Scientist: The target is a helix-turn-helix transcriptional regulator from Streptomyces, and the binder is a nanobody.

Target sequence: MTSPSSSVQEARRALGKRLSEIRLEAGLTKRALANSLGWHESKCSRFESGTRPPSERDLRAWVLLAVHRARSRISSRRPGASRACTSSGAGWSAPA

Starting nanobody: EVQLVESGGGLVQAGGSLRLSCVASGINLANHLLAWYRQPPGNERDWVATILLTVTVYADSVKGRFTVSRDNAKNTLYLQMNSLEPEDTATYYCWDGARKIWGQGTLVTVSS

Backbone model:
């Protein structure tokens, strides 16, 4: 029987690795992602290392930013896209 | 050897429903960022929905009508499509962001 602490730490590390891969595939540094979400860089590092689990809100923000960034190469065809992600309260939106 | 295979596409009348499946072989989908995209005839591939763990996000055009889900025991990603409109006609693809692989696609045709 595995210890609960060991199993939880493995899950956190696995998620952190996936978050790092998602960010890198979107072409974002930790600093860029943190700036876009209004976070300190250390928050990104803790999530990616598995030191701290992200909340569901954090995960949604991460995923939406990555999806939005992947679509940015066609964003010139969508004038009037939602406000830029410089504001943590209203700076991102799901693609149309 | 590593594959995503979509199924469940077909012809359906407007207002109808369809459930797409994407079965993975040679890889485990757990903890992967998974997505559905669609390519309408003569158009570019458009994002539809993404799932990571319990978090789901949707394109505005499908919110409230489509639901993405995952069954880790069956190694399968699903897309439940309700209240279908002719504009939903497209080839639907699943995408595994961790492995950067696409399925072969399944055609959905919505007739008016």
């Amino acid at each position: 029987m595995t210890s609960p602490s060991s199993s939880v730490q493995e899950a956190r590390r696995a998620l952190g690795k996936r978050l790092s891969e998602i960010r890198l595939e979107a072409g974002l540094t930790k600093r860029a992602l943190a700036n876009s979400l209004g976070w300190h860089e250390s928050k990104c590092s803790r999530f990616e290392s598995g030191t701290r689990p992200p909340s569901e809100r954090d995960l949604r923000a991460w995923v939406l930013l990555a999806v939005h960034r992947a679509r940015s190469r066609i964003s010139s065809r969508r004038p009037g896209a939602s406000r830029a992600c410089t504001s943590s309260g209203a700076g991102w939106s799901a693609p149309a | 050897e590593v594959q995503l295979v979509e199924s469940g596409g077909g012809l359906v009348q407007a207002g109808g429903s369809l459930r797409l499946s994407c079965v993975a072989s040679g890889i485990n989908l757990a903890n992967h960022l998974l997505a559905w995209y669609r390519q309408p005839p003569g158009n570019e591939r458009d994002w539809v929905a993404t799932i990571l763990l319990t978090v789901t996000v949707y394109a505005d055009s499908v919110k409230g009508r489509f639901t993405v889900s995952r069954d880790n025991a069956k190694n399968t990603l699903y897309l439940q499509m309700n209240s279908l409109e002719p504009e939903d006609t497209a080839t639907y693809y699943c995408w595994d962001g961790a492995r950067k692989i696409w399925g072969q696609g399944t055609l959905v045709t919505v007739s008016s």

Where does the nanobody sit?

Colleague: On a helical surface where the target's hydrophobic Leu15, Ile22, Leu59, Val63, Leu64 and Val67 lie among charged residues such as Arg18, Glu25, Arg60 and Arg71. Numbering runs sequentially along each chain, without an antibody scheme. All the structures and binding outcomes here are computed predictions, and none comes from an experiment.

Scientist: The first step is Asn28Thr + Ala98Thr. How does it stack up against the starting design, our running best?

Colleague: Behind it in predicted binding. Asn28 in CDR1 has no stable contact, while Ala98 in CDR3 grazes the target's Arg18, Glu21 and Glu25. The variant cannot be placed reliably, so the contacts don't tell us which threonine hurts.

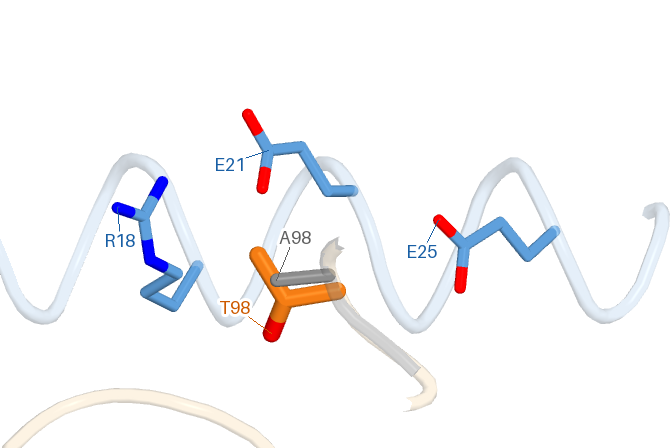
Ala98Thr is overlaid on the earlier pose near target Arg18, Glu21 and Glu25, with the old side chain gray, the new one orange and target residues blue. Each close-up shows one of several predicted models, with close polar atoms joined by dashes; the text counts only contacts that most of the models share.

Scientist: Pick the word for binding with Leu33Phe: stronger or weaker?

Colleague: Neither; it is predicted to be about equal. Both side chains at this CDR1 position rest against the target's Ile22. The nanobody shifts, its Trp47 reaching target Leu64 and its Lys100 forming a salt bridge with target Glu25, but without a net gain, so leucine stays.

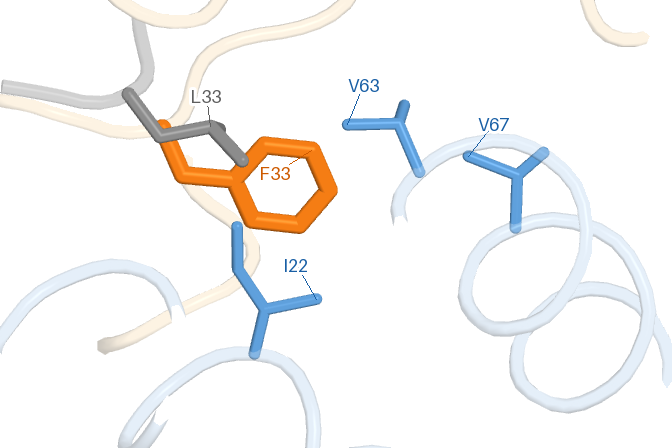
Leu33Phe is shown with target Ile22, Val63 and Val67.

Scientist: Does Leu53Lys + Val55Ala + Thr56Ser strengthen the hold on the target?

Colleague: No, predicted binding gets weaker. In CDR2, Leu53 meets target Leu15, Val55 lies against target Glu56, Leu59 and Arg60, and Thr56 skims that arginine. The new arrangement is uncertain, but putting a charge beside a leucine and shortening the valine could both cost hydrophobic contact.

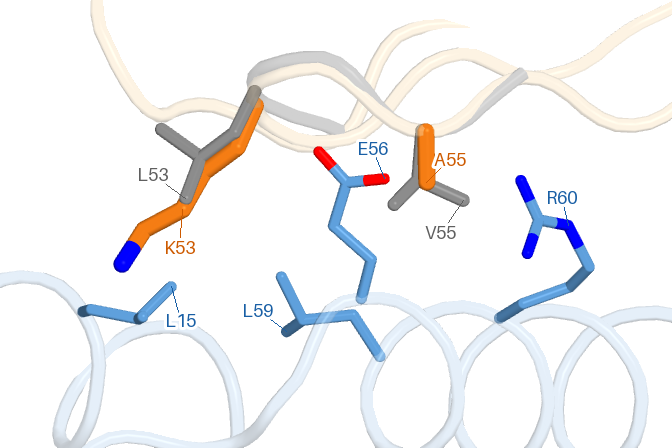
Val55Ala and Leu53Lys are overlaid on the earlier pose beside target Leu15, Glu56, Leu59 and Arg60.

Scientist: Could Gly97Ala + Lys100Asn boost affinity?

Colleague: No, it is expected to reduce binding, and no dependable pose emerges. Both original CDR3 residues touch the target's Glu25, the glycine only faintly. Losing a positive charge near that glutamate may matter, though the replacements aren't separated.

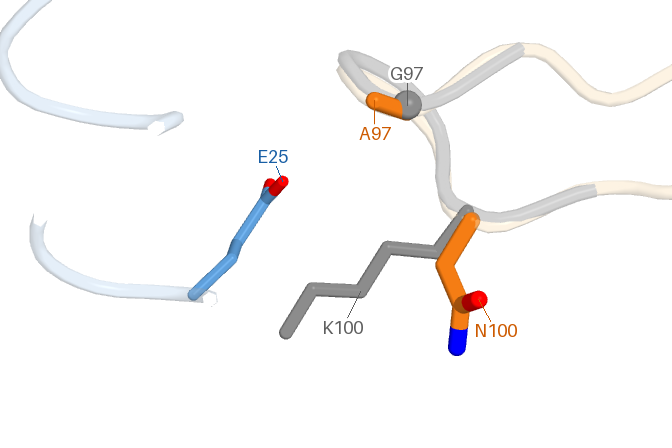
Lys100Asn and Gly97Ala are overlaid on the earlier pose near target Glu25.

Scientist: How does Leu52Gln compare with the running best?

Colleague: It falls behind in the prediction. Leu52 in CDR2 sits against the target's Val63, and with glutamine the nanobody has no clear placement. A polar amide probably suits this hydrophobic spot poorly, since it would give up water with few hydrogen bonds in return.

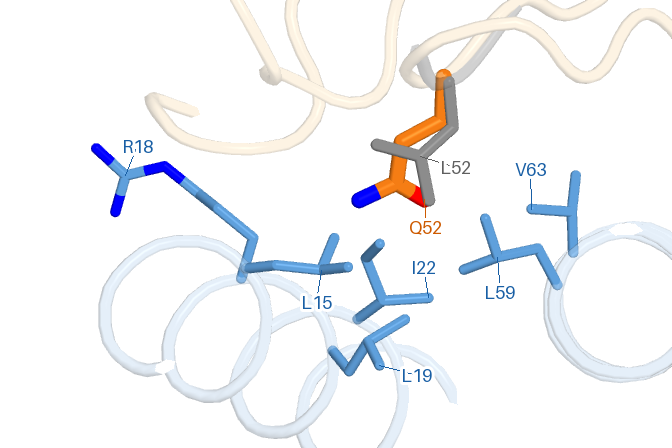
Leu52Gln is overlaid on the earlier pose among target Leu15, Arg18, Leu19, Ile22, Leu59 and Val63.

Scientist: Stronger or weaker with Thr54Lys + Tyr58Ala + Lys100Asn?

Colleague: Weaker, as modelled, with an unresolved pose. In CDR2, Thr54 only brushes target Glu56 and Tyr58 has no lasting contact, while CDR3's Lys100 leans on target Glu25. Both variants carrying Lys100Asn lose ground, but neither isolates it.

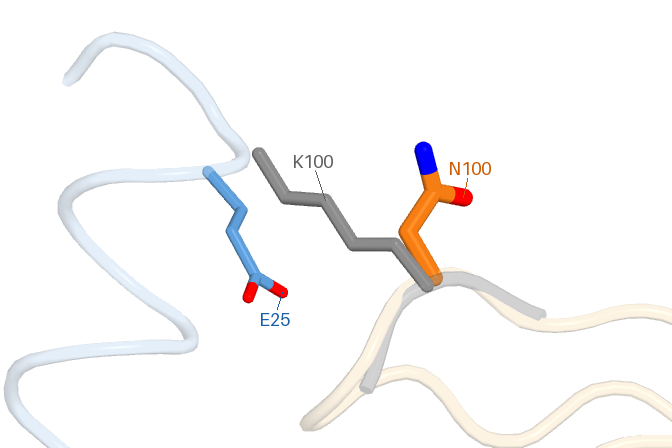
Lys100Asn is overlaid on the earlier pose beside target Glu25.

Scientist: Does Leu33Tyr + Thr50Val + Gly97Leu tighten the grip?

Colleague: No, computed binding weakens. Originally Leu33 contacts target Ile22, Thr50 in CDR2 contacts target Val63 and Val67, and Gly97 just reaches target Glu25. Extra bulk or a buried tyrosine hydroxyl might interfere, but there is no trustworthy structure to check.

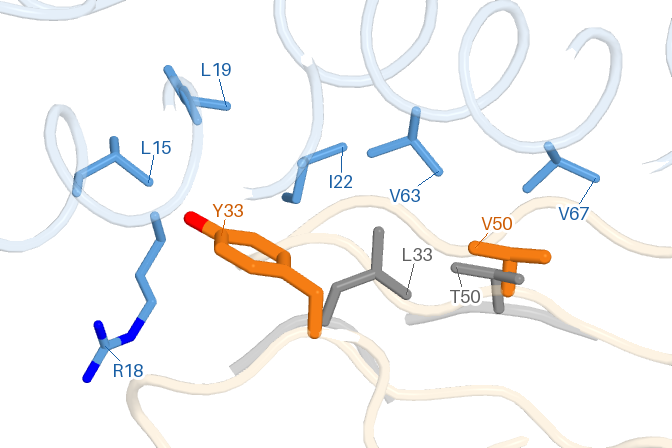
Leu33Tyr and Thr50Val are overlaid on the earlier pose with target residues including Ile22, Val63 and Val67.

Scientist: Could Ala59Gly raise affinity?

Colleague: No, binding is expected to stay level. Neither residue at this CDR2 position makes a steady contact. The pose moves and gains salt bridges, from binder Asp46 to target Arg71 and from binder Lys100 to target Glu25, without an overall benefit. Alanine stays.

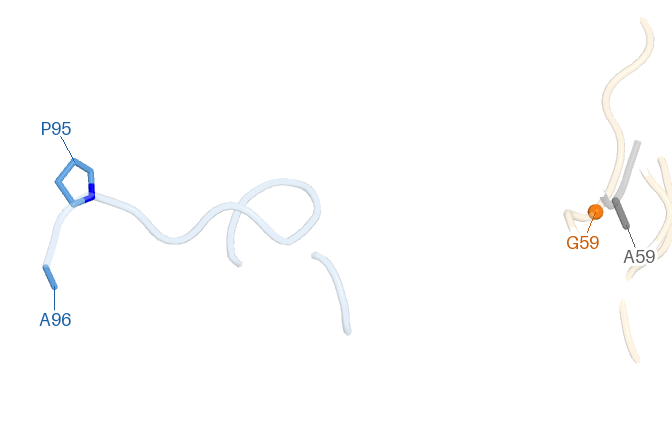
Ala59Gly is shown with target Pro95 and Ala96.

Scientist: Where does Thr54Ala + Tyr58Phe stand against the running best?

Colleague: Behind it, by prediction, so we still have the starting design. Each replacement removes a hydroxyl from CDR2, and the placement becomes uncertain. The only contact at stake is Thr54's light touch on target Glu56, which hardly explains the loss.

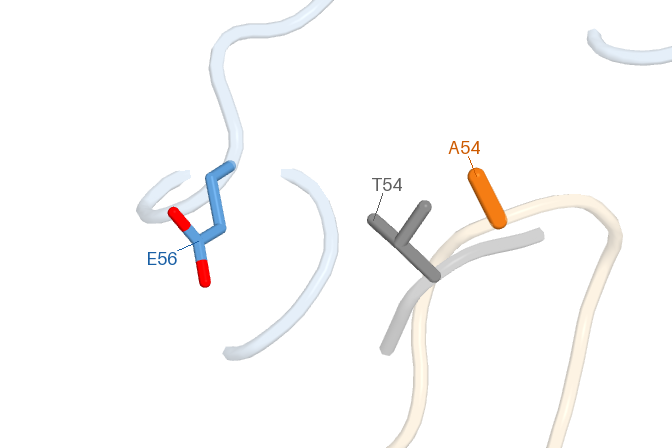
Thr54Ala is shown beside target Glu56.

Scientist: Which word fits binding with Leu52Phe, stronger or weaker?

Colleague: Stronger, by a large predicted margin, and it becomes the running best. Where leucine meets only the target's Val63, phenylalanine in a shifted pose also reaches its Leu15, Arg18, Leu19, Ile22 and Leu59. The broad nonpolar ring seems to fill a hydrophobic pocket between helices that leucine only partly occupies.

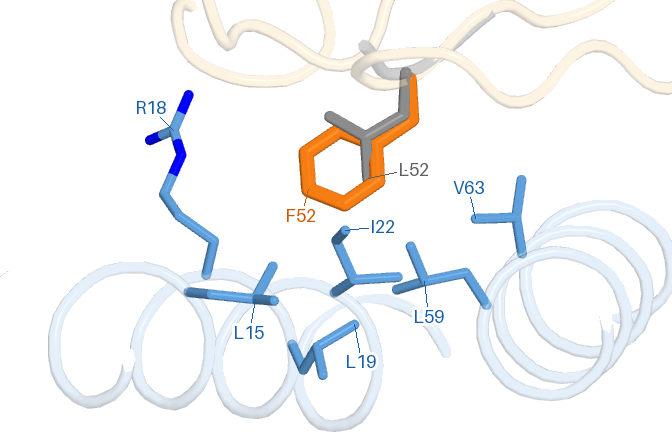
Leu52Phe is shown with the old binder overlaid on the new pose, among target Leu15, Arg18, Leu19, Ile22, Leu59 and Val63.

Scientist: Does adding Leu33Phe + Gly97Gln + Lys100Ser strengthen the hold?

Colleague: Yes, predicted binding strengthens, and all three carry forward. Phe33 keeps the contact with target Ile22 and adds Val63, Ala66 and Val67. Gln97 hydrogen-bonds to the backbone of target Ile22 and lies against Glu25, while Ser100 gives up the lysine's salt bridge to that glutamate. As the pose adjusts, binder Val57 gains target Val63 and binder Trp95 gains target Ala70. Leu33Phe alone is neutral in the starting design, so its value may depend on its neighbours, and no single replacement earns the credit.

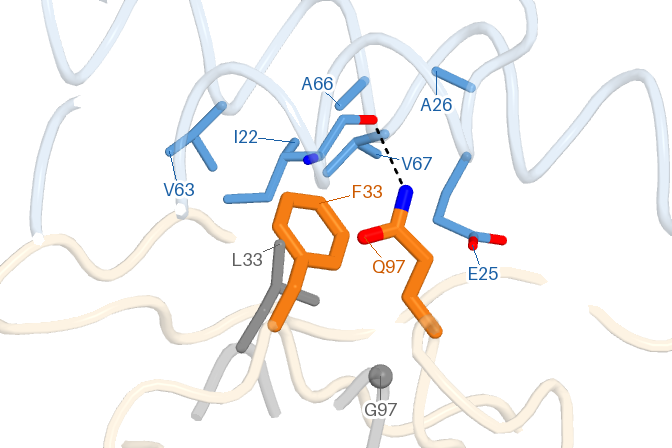
Leu33Phe and Gly97Gln are shown with target Ile22, Glu25, Ala26, Val63, Ala66 and Val67.

Scientist: Could Leu53His boost affinity?

Colleague: Yes, it is expected to, and it joins the running best. Leucine now only grazes the target's Leu15, whereas histidine settles against both Leu15 and Leu59. Its flat, partly polar ring may suit the rim of the hydrophobic patch, covering those leucines while keeping an edge in water.

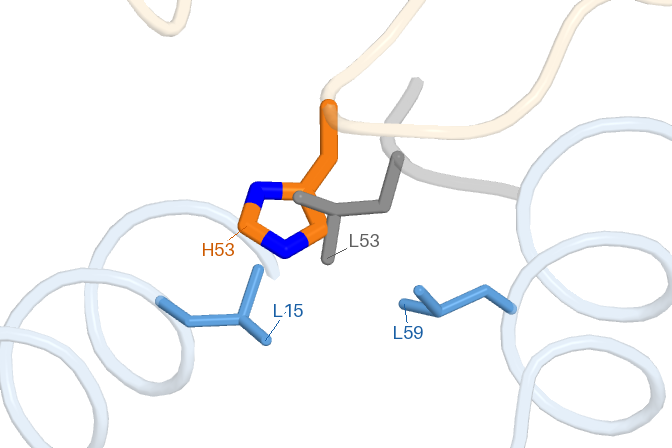
Leu53His is shown with target Leu15 and Leu59.

Scientist: How does Asn31Gln + Trp95Val stack up?

Colleague: Far behind the running best in predicted binding. CDR1 residue 31 keeps its backbone hydrogen bond to target Arg18, but valine in CDR3 loses the tryptophan's contacts with target Ala70 and Ile74. The pose shifts, binder Gln97 lets go of target Ile22 and Glu25, and binder Trp102 leaves target Ile74. New contacts from binder Val55 to target Glu56 and binder Ser100 to target Glu25 don't compensate. The missing tryptophan is the likelier cause, though it isn't isolated.

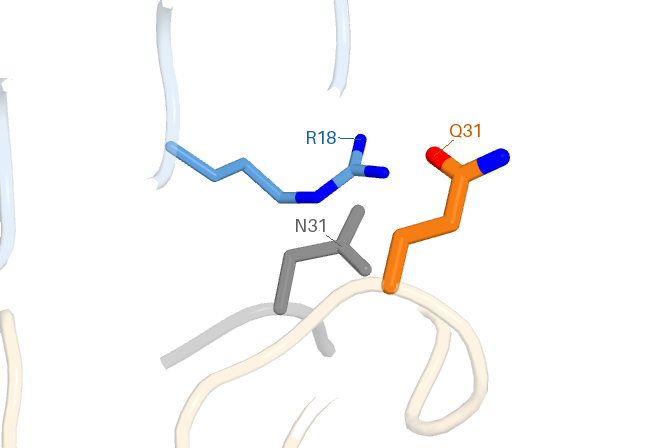
Asn31Gln is shown beside target Arg18.

Scientist: Is binding stronger or weaker with Phe52Tyr + Val57Leu?

Colleague: Much weaker, as computed, with no reliable placement. Phe52 occupies the hydrophobic pocket, and Val57 in CDR2 touches target Arg60, Val63 and Leu64. Either enlargement could disturb a close fit.

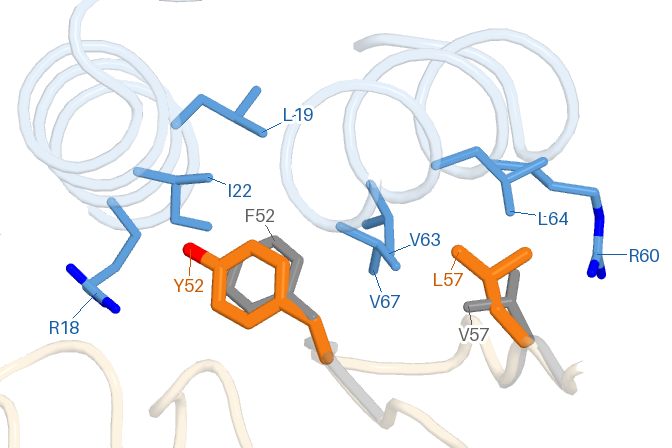
Phe52Tyr and Val57Leu are overlaid on the earlier pose with target residues including Leu19, Ile22, Arg60, Val63 and Leu64.

Scientist: Does Phe52Tyr alone strengthen the hold?

Colleague: No, predicted binding gets far weaker, so one added hydroxyl is enough for a large loss. The phenylalanine is surrounded by target Leu15, Arg18, Leu19, Ile22 and Val63. Tyrosine yields no convincing pose, plausibly because that pocket offers its hydroxyl neither room nor a well-placed hydrogen-bond partner.

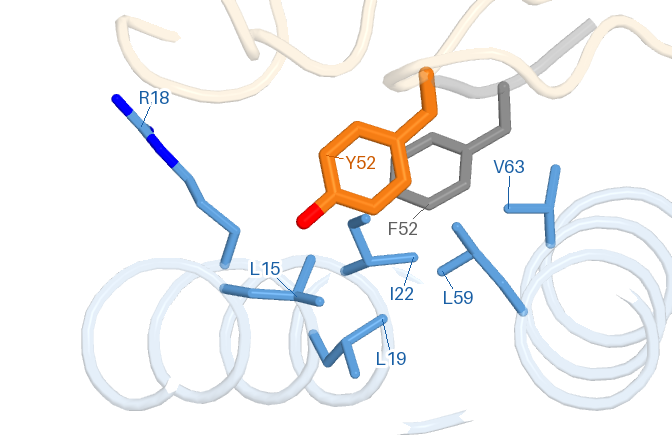
Phe52Tyr is shown among target Leu15, Arg18, Leu19, Ile22, Leu59 and Val63.

Scientist: Could Ser100Gly improve affinity?

Colleague: No, modelled binding stays about level. Serine scarcely reaches the target's Glu25 and glycine makes no stable contact, so there seems little to lose or gain. The running best keeps serine.

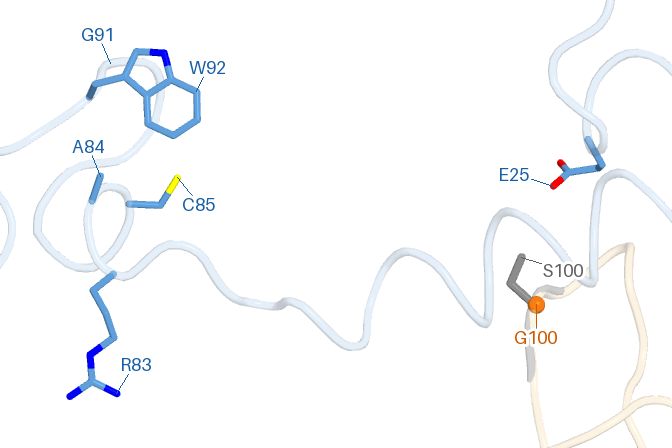
Ser100Gly is shown with target Glu25, Arg83, Ala84, Cys85, Gly91 and Trp92.

Scientist: How does Asn31Tyr + Thr50Met + His53Val fare against the running best?

Colleague: It is predicted to fall far behind. Asn31's backbone bonds to target Arg18, Thr50 meets target Val67, and His53 covers target Leu15 and Leu59. Methionine might crowd the interface and valine might fall short of those leucines, but with the geometry unsettled, the cause stays open.

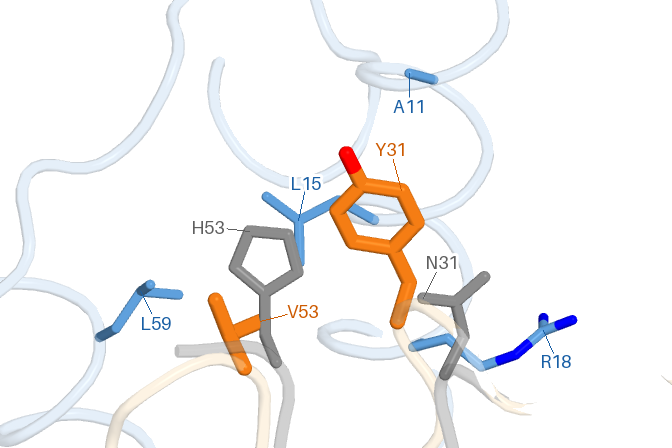
Asn31Tyr and His53Val are shown with target Ala11, Leu15, Arg18 and Leu59.

Scientist: Pick the word for His32Gly + Ala98Thr: stronger or weaker?

Colleague: Stronger in the prediction, and both are kept. CDR1 residue 32 brushes target Arg18 either way. Where Ala98 only skims target Glu25, Thr98 hydrogen-bonds to target Arg18 and rests on Ile22, which suits a side chain with both a hydroxyl and a methyl. Binder Gln97 trades its bond to the target's Ile22 backbone for bonds to Glu25 and the Ala66 backbone. Ala98Thr is also in the losing first step, so any benefit may depend on the surrounding residues, including Gly32.

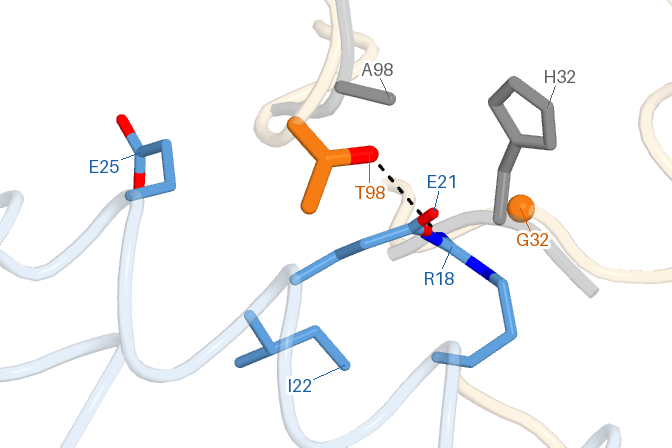
Ala98Thr and His32Gly are shown with target Arg18, Glu21, Ile22 and Glu25.

Scientist: Does Thr50Ile + Phe52Met strengthen binding?

Colleague: No, it is computed to be far weaker, with no well-defined pose. Thr50 touches target Val67, and Phe52 fills the pocket around target Leu19, Ile22 and Val63. Flexible methionine may substitute poorly for a rigid ring, although the larger isoleucine could also be responsible.

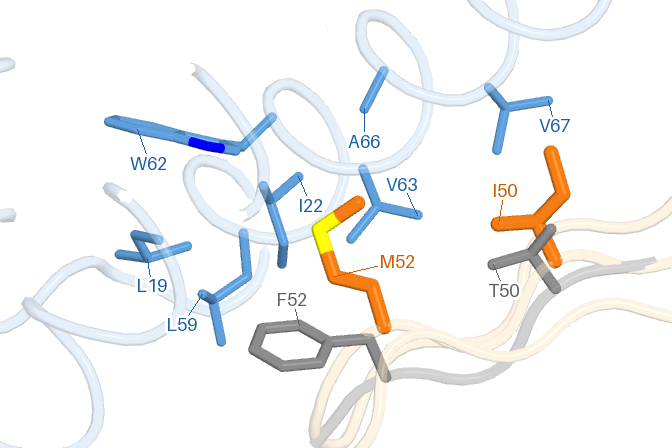
Phe52Met and Thr50Ile are overlaid on the earlier pose with target residues including Leu19, Ile22, Val63 and Val67.

Scientist: Which design comes out best overall?

Colleague: The one carrying His32Gly + Leu33Phe + Leu52Phe + Leu53His + Gly97Gln + Ala98Thr + Lys100Ser. It is predicted to bind far better than the start, with a confidently modelled interface.

Final nanobody: EVQLVESGGGLVQAGGSLRLSCVASGINLANGFLAWYRQPPGNERDWVATIFHTVTVYADSVKGRFTVSRDNAKNTLYLQMNSLEPEDTATYYCWDQTRSIWGQGTLVTVSS

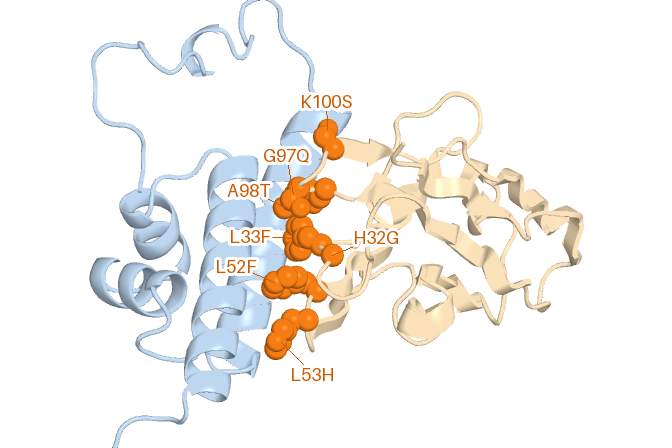
The final complex shows the target in pale blue and the binder in pale orange, with side chains that differ from the start as orange spheres.

Scientist: So what does this target want from a binder?

Colleague: The predictions favor aromatic rings over its hydrophobic centre. Foremost is binder Phe52, among target Leu15, Leu19, Ile22 and Val63, flanked by binder Phe33 and by His53 at the rim. The binder's smaller Thr50, Val55 and Val57 follow the target helix from Leu59 to Val67. Farther along, binder Trp47 covers target Val67 and Arg71, and binder Trp95, Tyr37 and Trp102 gather around target Ile74.

Around that centre, they favor polar partners. Binder Thr98 and the Asn31 backbone bond to target Arg18, binder Gln97 to target Glu25 and the Ala66 backbone, and binder Asp46 pairs with target Arg71. Binder position 100 needs little side chain in this setting, and extra salt bridges don't by themselves signal better predicted binding.

Above all, the predictions argue against an amide or hydroxyl at binder position 52. Less certainly, since these changes come only in combinations, they discourage methionine there, shrinking Trp95, or replacing Thr50 with a more hydrophobic residue.